# Interface substitutions in a minibinder against ribosomal RNA large subunit methyltransferase H

The target is ribosomal RNA large subunit methyltransferase H.

Target sequence: MEFQLWWTGKTAFKYLEDGIHDYKSRVGKMCRFTIHEFKGTKSIKNPELIMEMEENDMYKKLQKNDYVILLDEKGKKFTSQNFATEISRLQTLSNPRVTFVIGGAYGFSEKFKKNANYLLSFSDFTMSHQLIRLVFMEQLYRAFTIINNKPYHND

Starting binder sequence: GDDDDDDEGTAAERKALARILVRLLVMLMNGDSEAELEAFLRRVYEKGQVEEVKEVLKELQKNLKTPEGKKAAEAYRKLAEKVAEKLKAKKKQ

Predicted starting complex, target first:
Amino acid sequence: MEFQLWWTGKTAFKYLEDGIHDYKSRVGKMCRFTIHEFKGTKSIKNPELIMEMEENDMYKKLQKNDYVILLDEKGKKFTSQNFATEISRLQTLSNPRVTFVIGGAYGFSEKFKKNANYLLSFSDFTMSHQLIRLVFMEQLYRAFTIINNKPYHND
Amino acid sequence: GDDDDDDEGTAAERKALARILVRLLVMLMNGDSEAELEAFLRRVYEKGQVEEVKEVLKELQKNLKTPEGKKAAEAYRKLAEKVAEKLKAKKKQ
């Protein structure tokens, strides 16, 4: 099973890049995991057009048998323990890969949401799309430490 | 000139910022107790990461935009000040 995490646009702060990279390295020791960063659109200001272009780029990369989970604040809520249980369940799927998607500043269209397998949230708090990248990586690392009965390293 | 080190601090300091930030966010999301949060902050301060905590608390206030999130960020800031004062008082003993 391969897990992928997708988002659009560069990470805005170097400390976030370094944190994401650190957790990615740890997760990569426990599963096949990749991050894909789509190019953002410059000079376009219409929110719905930005969303459509981001989603079109994602549609080009999606494959028929992808299991797609969108990170959205109105999604199904997960605790760290329940998320670990869900990651274990996802690993048993026959799908070739599970793809998590973080939306841009304007989130996802209703069509994109309906085409996904489900929506996921870690919090009732509204967080920037930049912070969600780091939070997701930490939560995925934590899920694998729980699954594998390994100590969580705070460093 | 053009800055190769456009972010402040070393790679180690930036990793510390990210770890402290995500840890505080996760503790907030999980509703961890004040005692657990204080114990975490004490360990971070004992590593000498006072400036990192200050910077993280600024990031929390910028990024937790709901009234509930802003209230939590302020509570964390006040607790961090209390912990720093307690550790400073202990060092004078």

All structures and effects on binding described here are predicted by computation, and none has been measured.

## Helix 1 along target Tyr15 and the hydrophobic patch

Variant 1 changes the binder's alanine 11 to lysine, leucine 21 to phenylalanine and asparagine 63 to histidine, and is expected to hurt binding. In helix 1, Phe21 keeps target Tyr15 and adds Leu131, while Lys11 only grazes target Asp18. His63, in helix 3, gains a hydrogen bond to target Ser128. These added contacts do not explain the decline. The starting design remains the current lead.

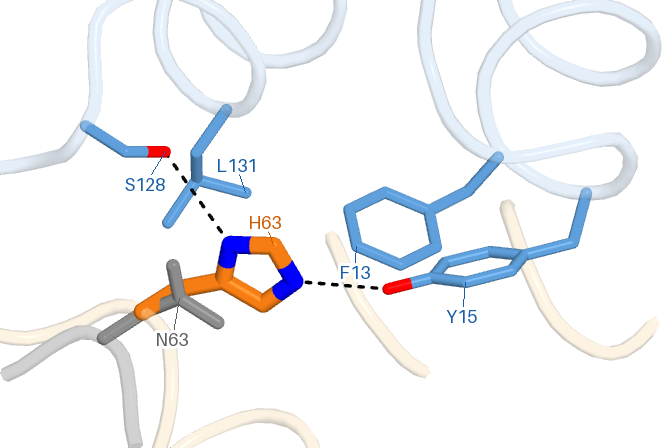
Binder asparagine 63 (old side chain, gray) to histidine (new side chain, orange), with target Phe13, Tyr15, Ser128 and Leu131 in blue. Dashes in these pictures mark polar contacts in a single prediction; the text goes by what most predictions agree on, which may be fewer bonds.

Variant 2, alanine 11 to lysine with leucine 17 to lysine, is favored by the calculation. Where Ala11 had no steady partner, Lys11 lies against target Asp18, as binder Lys15 now does. Lys17 preserves the leucine's contact with target Tyr15. Extra positive charge near an aspartate may account for the gain, though neither substitution is tested alone. This variant becomes the current lead.

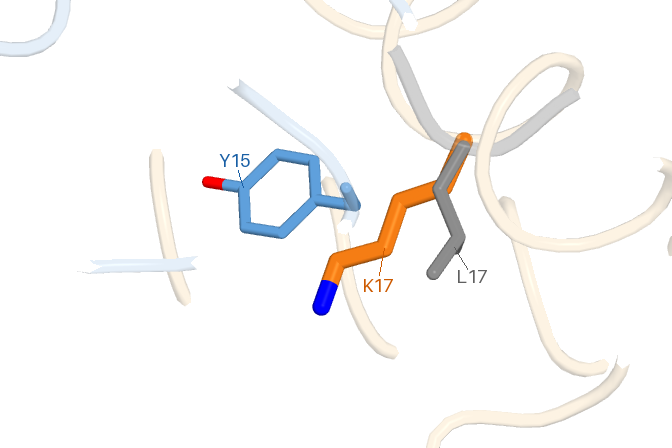
Binder leucine 17 to lysine, beside target Tyr15.

Variant 3 converts aspartate 6 to asparagine, arginine 14 to glutamate and leucine 25 to arginine, and is strongly disfavored. The binder can no longer be placed reliably, so only the old contacts offer clues. Arg14 forms a salt bridge with target Asp18, which glutamate would probably repel. Leu25 rests on target Phe125, Met127 and Val135, a nonpolar site likely to resist a charge.

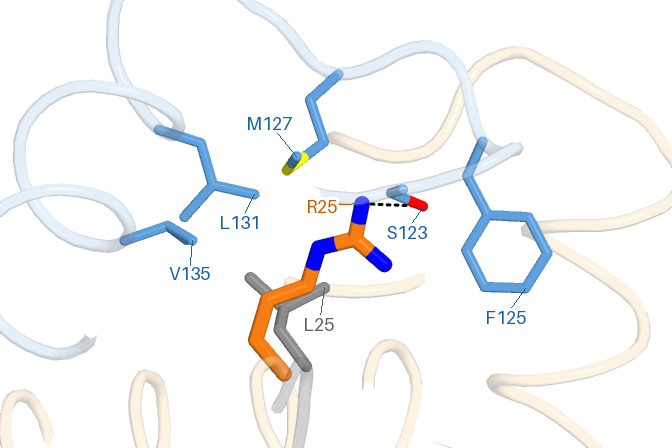
Binder leucine 25 to arginine, with target Phe125, Met127, Leu131 and Val135.

In variant 4, alanine 18 to glycine, leucine 21 to phenylalanine and leucine 28 to valine are together expected to hurt considerably. Gly18 retains little of the alanine's contact with target Tyr15 and Leu134, and may also loosen helix 1. Val28 still meets target Phe125, and Phe21 again adds target Leu131. Both variants containing Phe21 fare poorly, which casts suspicion on the ring without isolating it.

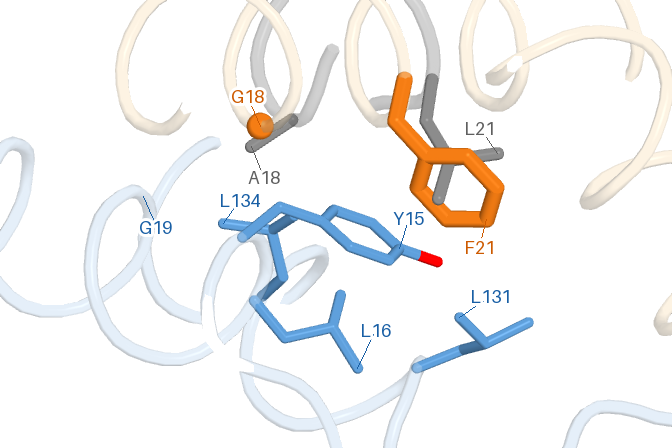
Binder leucine 21 to phenylalanine and alanine 18 to glycine, with target Tyr15, Gly19, Leu131 and Leu134.

Variant 5 combines arginine 23 to asparagine, leucine 25 to alanine and glutamine 49 to histidine, and is expected to help. Asn23 gives up a hydrogen bond to target Asn154 but removes a positive charge near target Arg142. Ala25 makes much less contact than leucine, while binder Leu21 now reaches target Leu131 and Leu134. Loop position 49 has no steady contact in either form. Reduced repulsion or closer seating of the helix could underlie the gain. All three substitutions join the current lead.

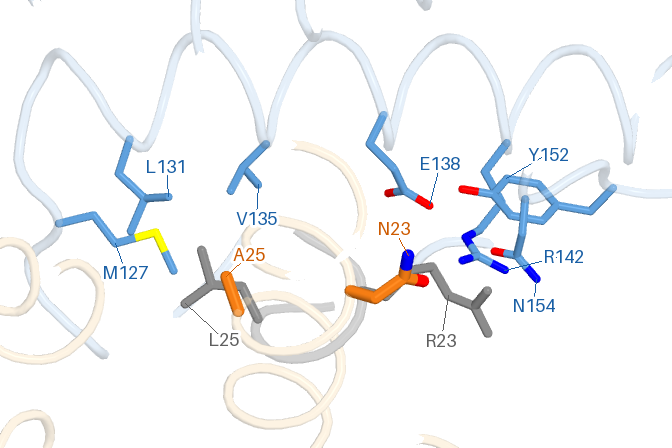
Binder arginine 23 to asparagine and leucine 25 to alanine, with target Leu131, Val135, Arg142 and Asn154.

## The edges of the interface

Variant 6, aspartate 3 to glutamate with lysine 47 to arginine, leaves predicted binding about the same. In helix 2, Arg47 turns a glancing contact with target Asp155 into a salt bridge, while position 3 stays unengaged. An ion pair at the target's chain end may be too exposed or mobile to add much. Neither substitution is kept.

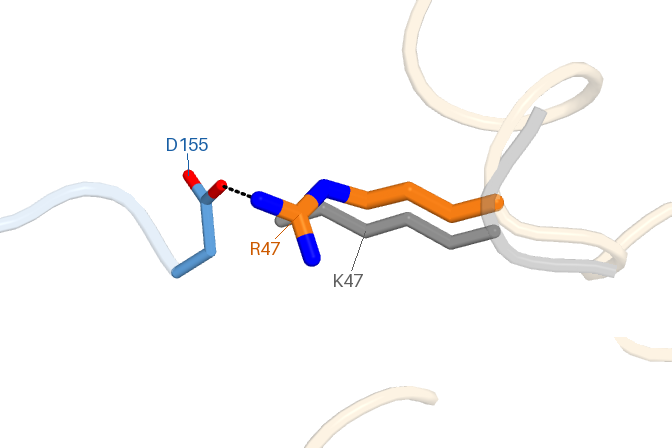
Binder lysine 47 to arginine, beside target Asp155.

Variant 7 changes aspartate 4 to glutamine and methionine 29 to serine, and the calculation is indifferent. Met29 of helix 1 covers target Phe122, Ser123, Met127 and Val135, whereas serine meets only Ser123 and hydrogen bonds to it. Gln4 has no steady partner, but binder Asp7 gains a hydrogen bond to the backbone of target Lys14. The polar gains may offset the lost packing. The current lead stands.

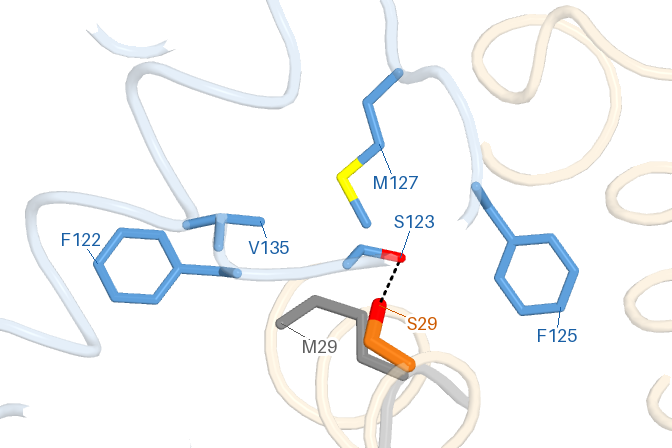
Binder methionine 29 to serine, with target Phe122, Ser123, Met127 and Val135.

## Helix 3 and its loop beside target Ser128

With asparagine 63 to tyrosine and glutamate 68 to leucine, variant 8 is expected to make little difference. Tyr63 trades a side-chain hydrogen bond to target Ser128 for one to Tyr15, keeping the backbone hydrogen bond with Ser128. Leu68, in helix 4, settles against target Phe125. The backbone pairing may matter more than the side chain at position 63. The variant is not adopted.

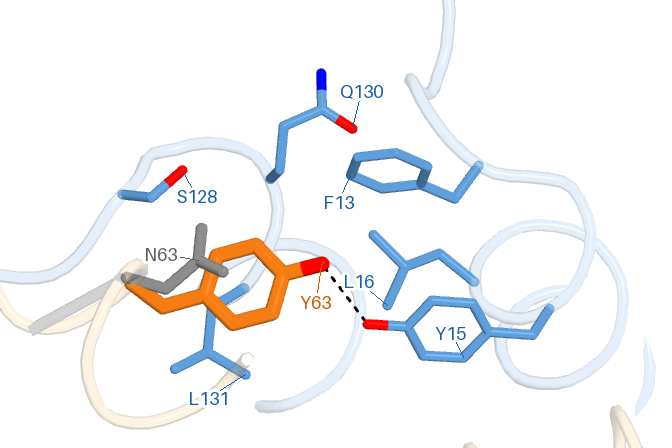
Binder asparagine 63 to tyrosine, with target Tyr15, Ser128 and Leu131.

Variant 9 takes alanine 25 to leucine, leucine 64 to tyrosine and lysine 65 to leucine, and the calculation disfavors it heavily. Leu25 and Tyr64 both lean on target Leu131, but two backbone hydrogen bonds disappear, from binder position 65 to target Thr126 and from binder Asn63 to target Ser128. Binder Leu28 also leaves target Phe125. The added bulk may push the loop out of register, although no single substitution can be blamed.

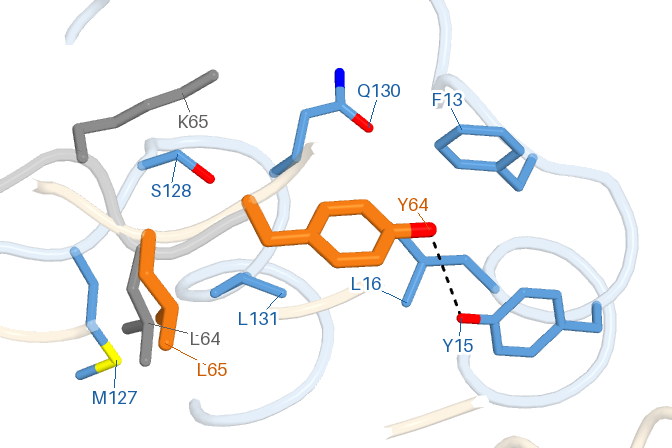
Binder leucine 64 to tyrosine and lysine 65 to leucine, with the old binder overlaid on the new pose near target Met127, Ser128 and Leu131.

In variant 10, lysine 15 to valine, leucine 57 to phenylalanine and asparagine 63 to histidine come out roughly neutral and are not retained. Val15 loses the salt bridge to target Asp22, and position 57 still has no steady contact. His63 keeps both hydrogen bonds with target Ser128 and adds contact with Phe13, perhaps in compensation. Histidine therefore seems an unlikely sole cause of the result in variant 1.

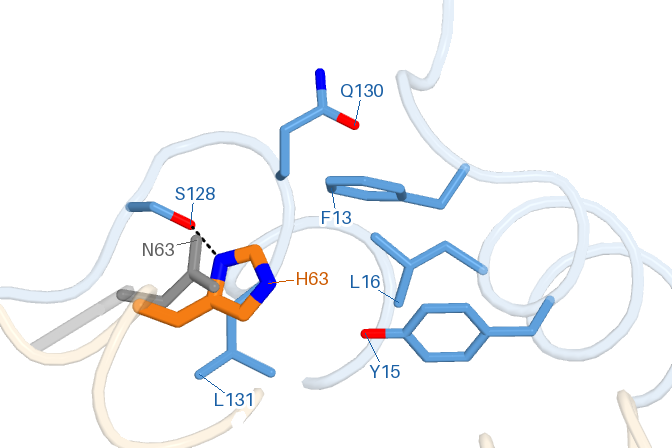
Binder asparagine 63 to histidine, with target Phe13, Ser128 and Leu131.

## The helix 1 face and the neighboring loop

Variant 11, valine 22 to asparagine with valine 26 to asparagine, is expected to hurt. Val22 sits among target Tyr23, Leu134, Val135 and Glu138, and asparagine keeps only Leu134 and Glu138. Asn26 gains hydrogen bonds to target Glu138 and Gln139. These probably fail to repay the cost of stripping water from an amide at the largely nonpolar site around position 22.

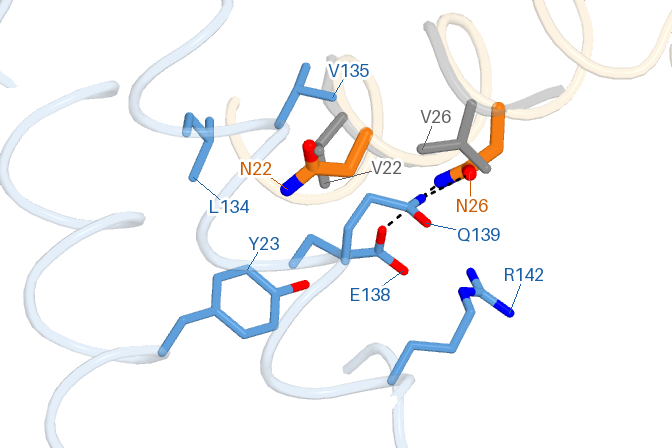
Binder valines 22 and 26 to asparagine, with target Tyr23, Leu134, Val135, Glu138 and Gln139.

Variant 12 changes aspartate 7 to asparagine, arginine 14 to isoleucine and methionine 29 to leucine, and is disfavored by a wide margin. Ile14 loses the salt bridge to target Asp18 and the contact with Lys14. Leu29 exchanges target Phe122 and Val135 for Phe125, and position 7 remains unengaged. Since serine is tolerated at position 29, losing the arginine is the likelier cause, though a branched leucine could also fit poorly.

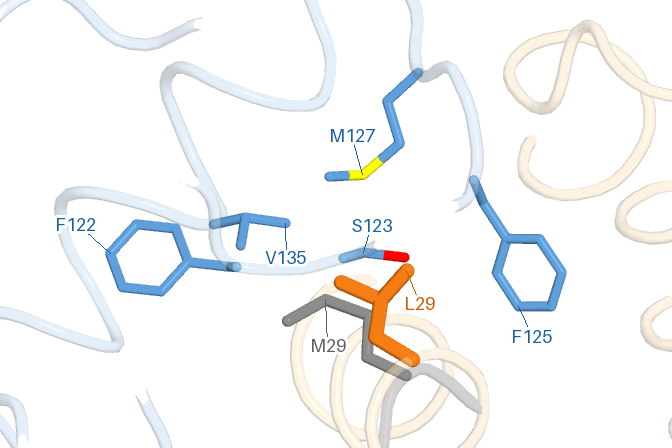
Binder methionine 29 to leucine, with target Phe122, Phe125, Met127 and Val135.

For variant 13, which takes lysine 15 to isoleucine, asparagine 63 to serine and leucine 64 to asparagine, no appreciable change is predicted. Ile15 touches target Asp18 and Asp22 without a salt bridge, and Asn64 rests on target Met127. Ser63 loses the side-chain hydrogen bond to target Ser128 but holds the backbone one, again suggesting that the main chain matters most here. The current lead is unchanged.

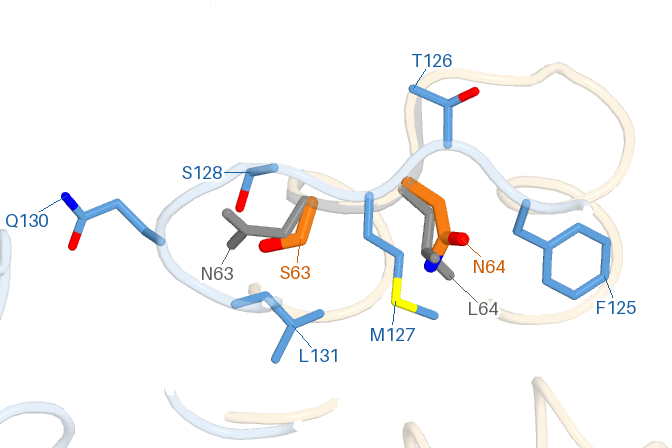
Binder asparagine 63 to serine and leucine 64 to asparagine, with target Met127, Ser128 and Leu131.

Variant 14, alanine 18 to phenylalanine with valine 26 to alanine, is expected neither to help nor to hurt. Phe18 extends beyond target Tyr15 to Asp18, Gly19, Asp22 and Tyr23, while position 26 remains marginal. However, binder Arg14, Lys15 and Val22 lose packing against target Asp18, Asp22 and Val135, respectively. The ring may gain its contacts at its neighbors' expense. The pair is set aside.

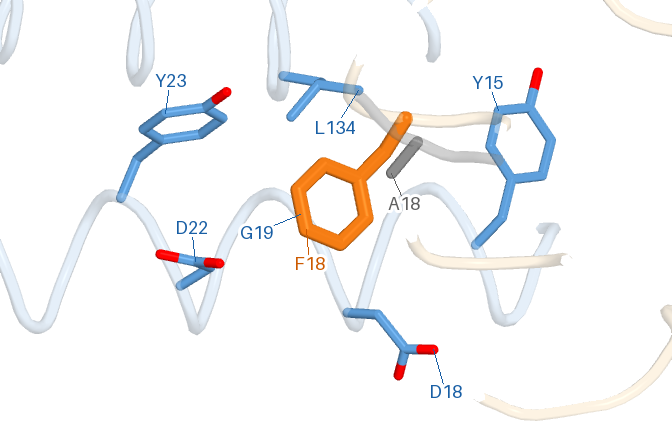
Binder alanine 18 to phenylalanine, with target Tyr15, Asp18, Gly19, Asp22 and Tyr23.

Variant 15 combines aspartate 5 to asparagine, arginine 14 to glutamate and lysine 65 to glutamine, and is disfavored by the calculation. Glu14 hydrogen bonds to the backbone of target Tyr15 but forfeits the salt bridge with Asp18. Gln65 preserves the backbone pairing with target Thr126, and Asn5 loses only a faint contact with target Lys14. The charge reversal at position 14 is thus the most plausible cause.

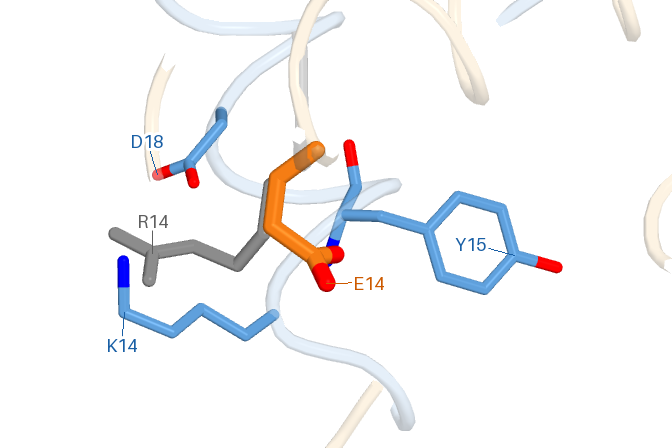
Binder arginine 14 to glutamate, with target Lys14, Tyr15 and Asp18.

## The whole interface

The best design is variant 5, which the calculation favors strongly over the start. It carries alanine 11 to lysine, leucine 17 to lysine, arginine 23 to asparagine, leucine 25 to alanine and glutamine 49 to histidine.

Final binder sequence: GDDDDDDEGTKAERKAKARILVNLAVMLMNGDSEAELEAFLRRVYEKGHVEEVKEVLKELQKNLKTPEGKKAAEAYRKLAEKVAEKLKAKKKQ

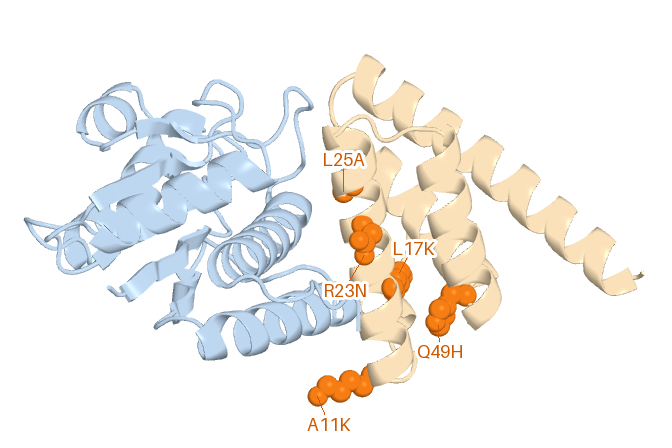
The final complex, with the target in pale blue, the binder in pale orange and side chains that differ from the start as orange spheres.

Because every variant combines substitutions, preferences at individual positions are inferences. The predictions favor a helix 1 with a moderately sized aliphatic center: Leu21 against target Tyr15, Leu131 and Leu134, Val22 against target Tyr23, Leu134 and Val135, and Leu28 against target Phe125. Alanine suffices at binder position 25, position 18 accepts alanine or phenylalanine, and position 29 accepts methionine or a hydrogen-bonding serine.

They also favor positive side chains facing target Asp18 and Asp22. Binder Arg14 appears especially important, since every variant replacing it is disfavored. Binder Lys15 and Arg19 both pair with Asp22, though Lys15 is replaceable. Near target Arg142, a neutral residue at binder position 23 seems preferable. Binder positions 63 and 65 contribute backbone hydrogen bonds to target Ser128 and Thr126, and position 63 tolerates varied side chains.

The calculation disfavors designs that break this backbone pairing or that include glycine at binder position 18, phenylalanine at 21, asparagine at 22 or arginine at 25. Extra contacts at the rim bring no clear predicted benefit.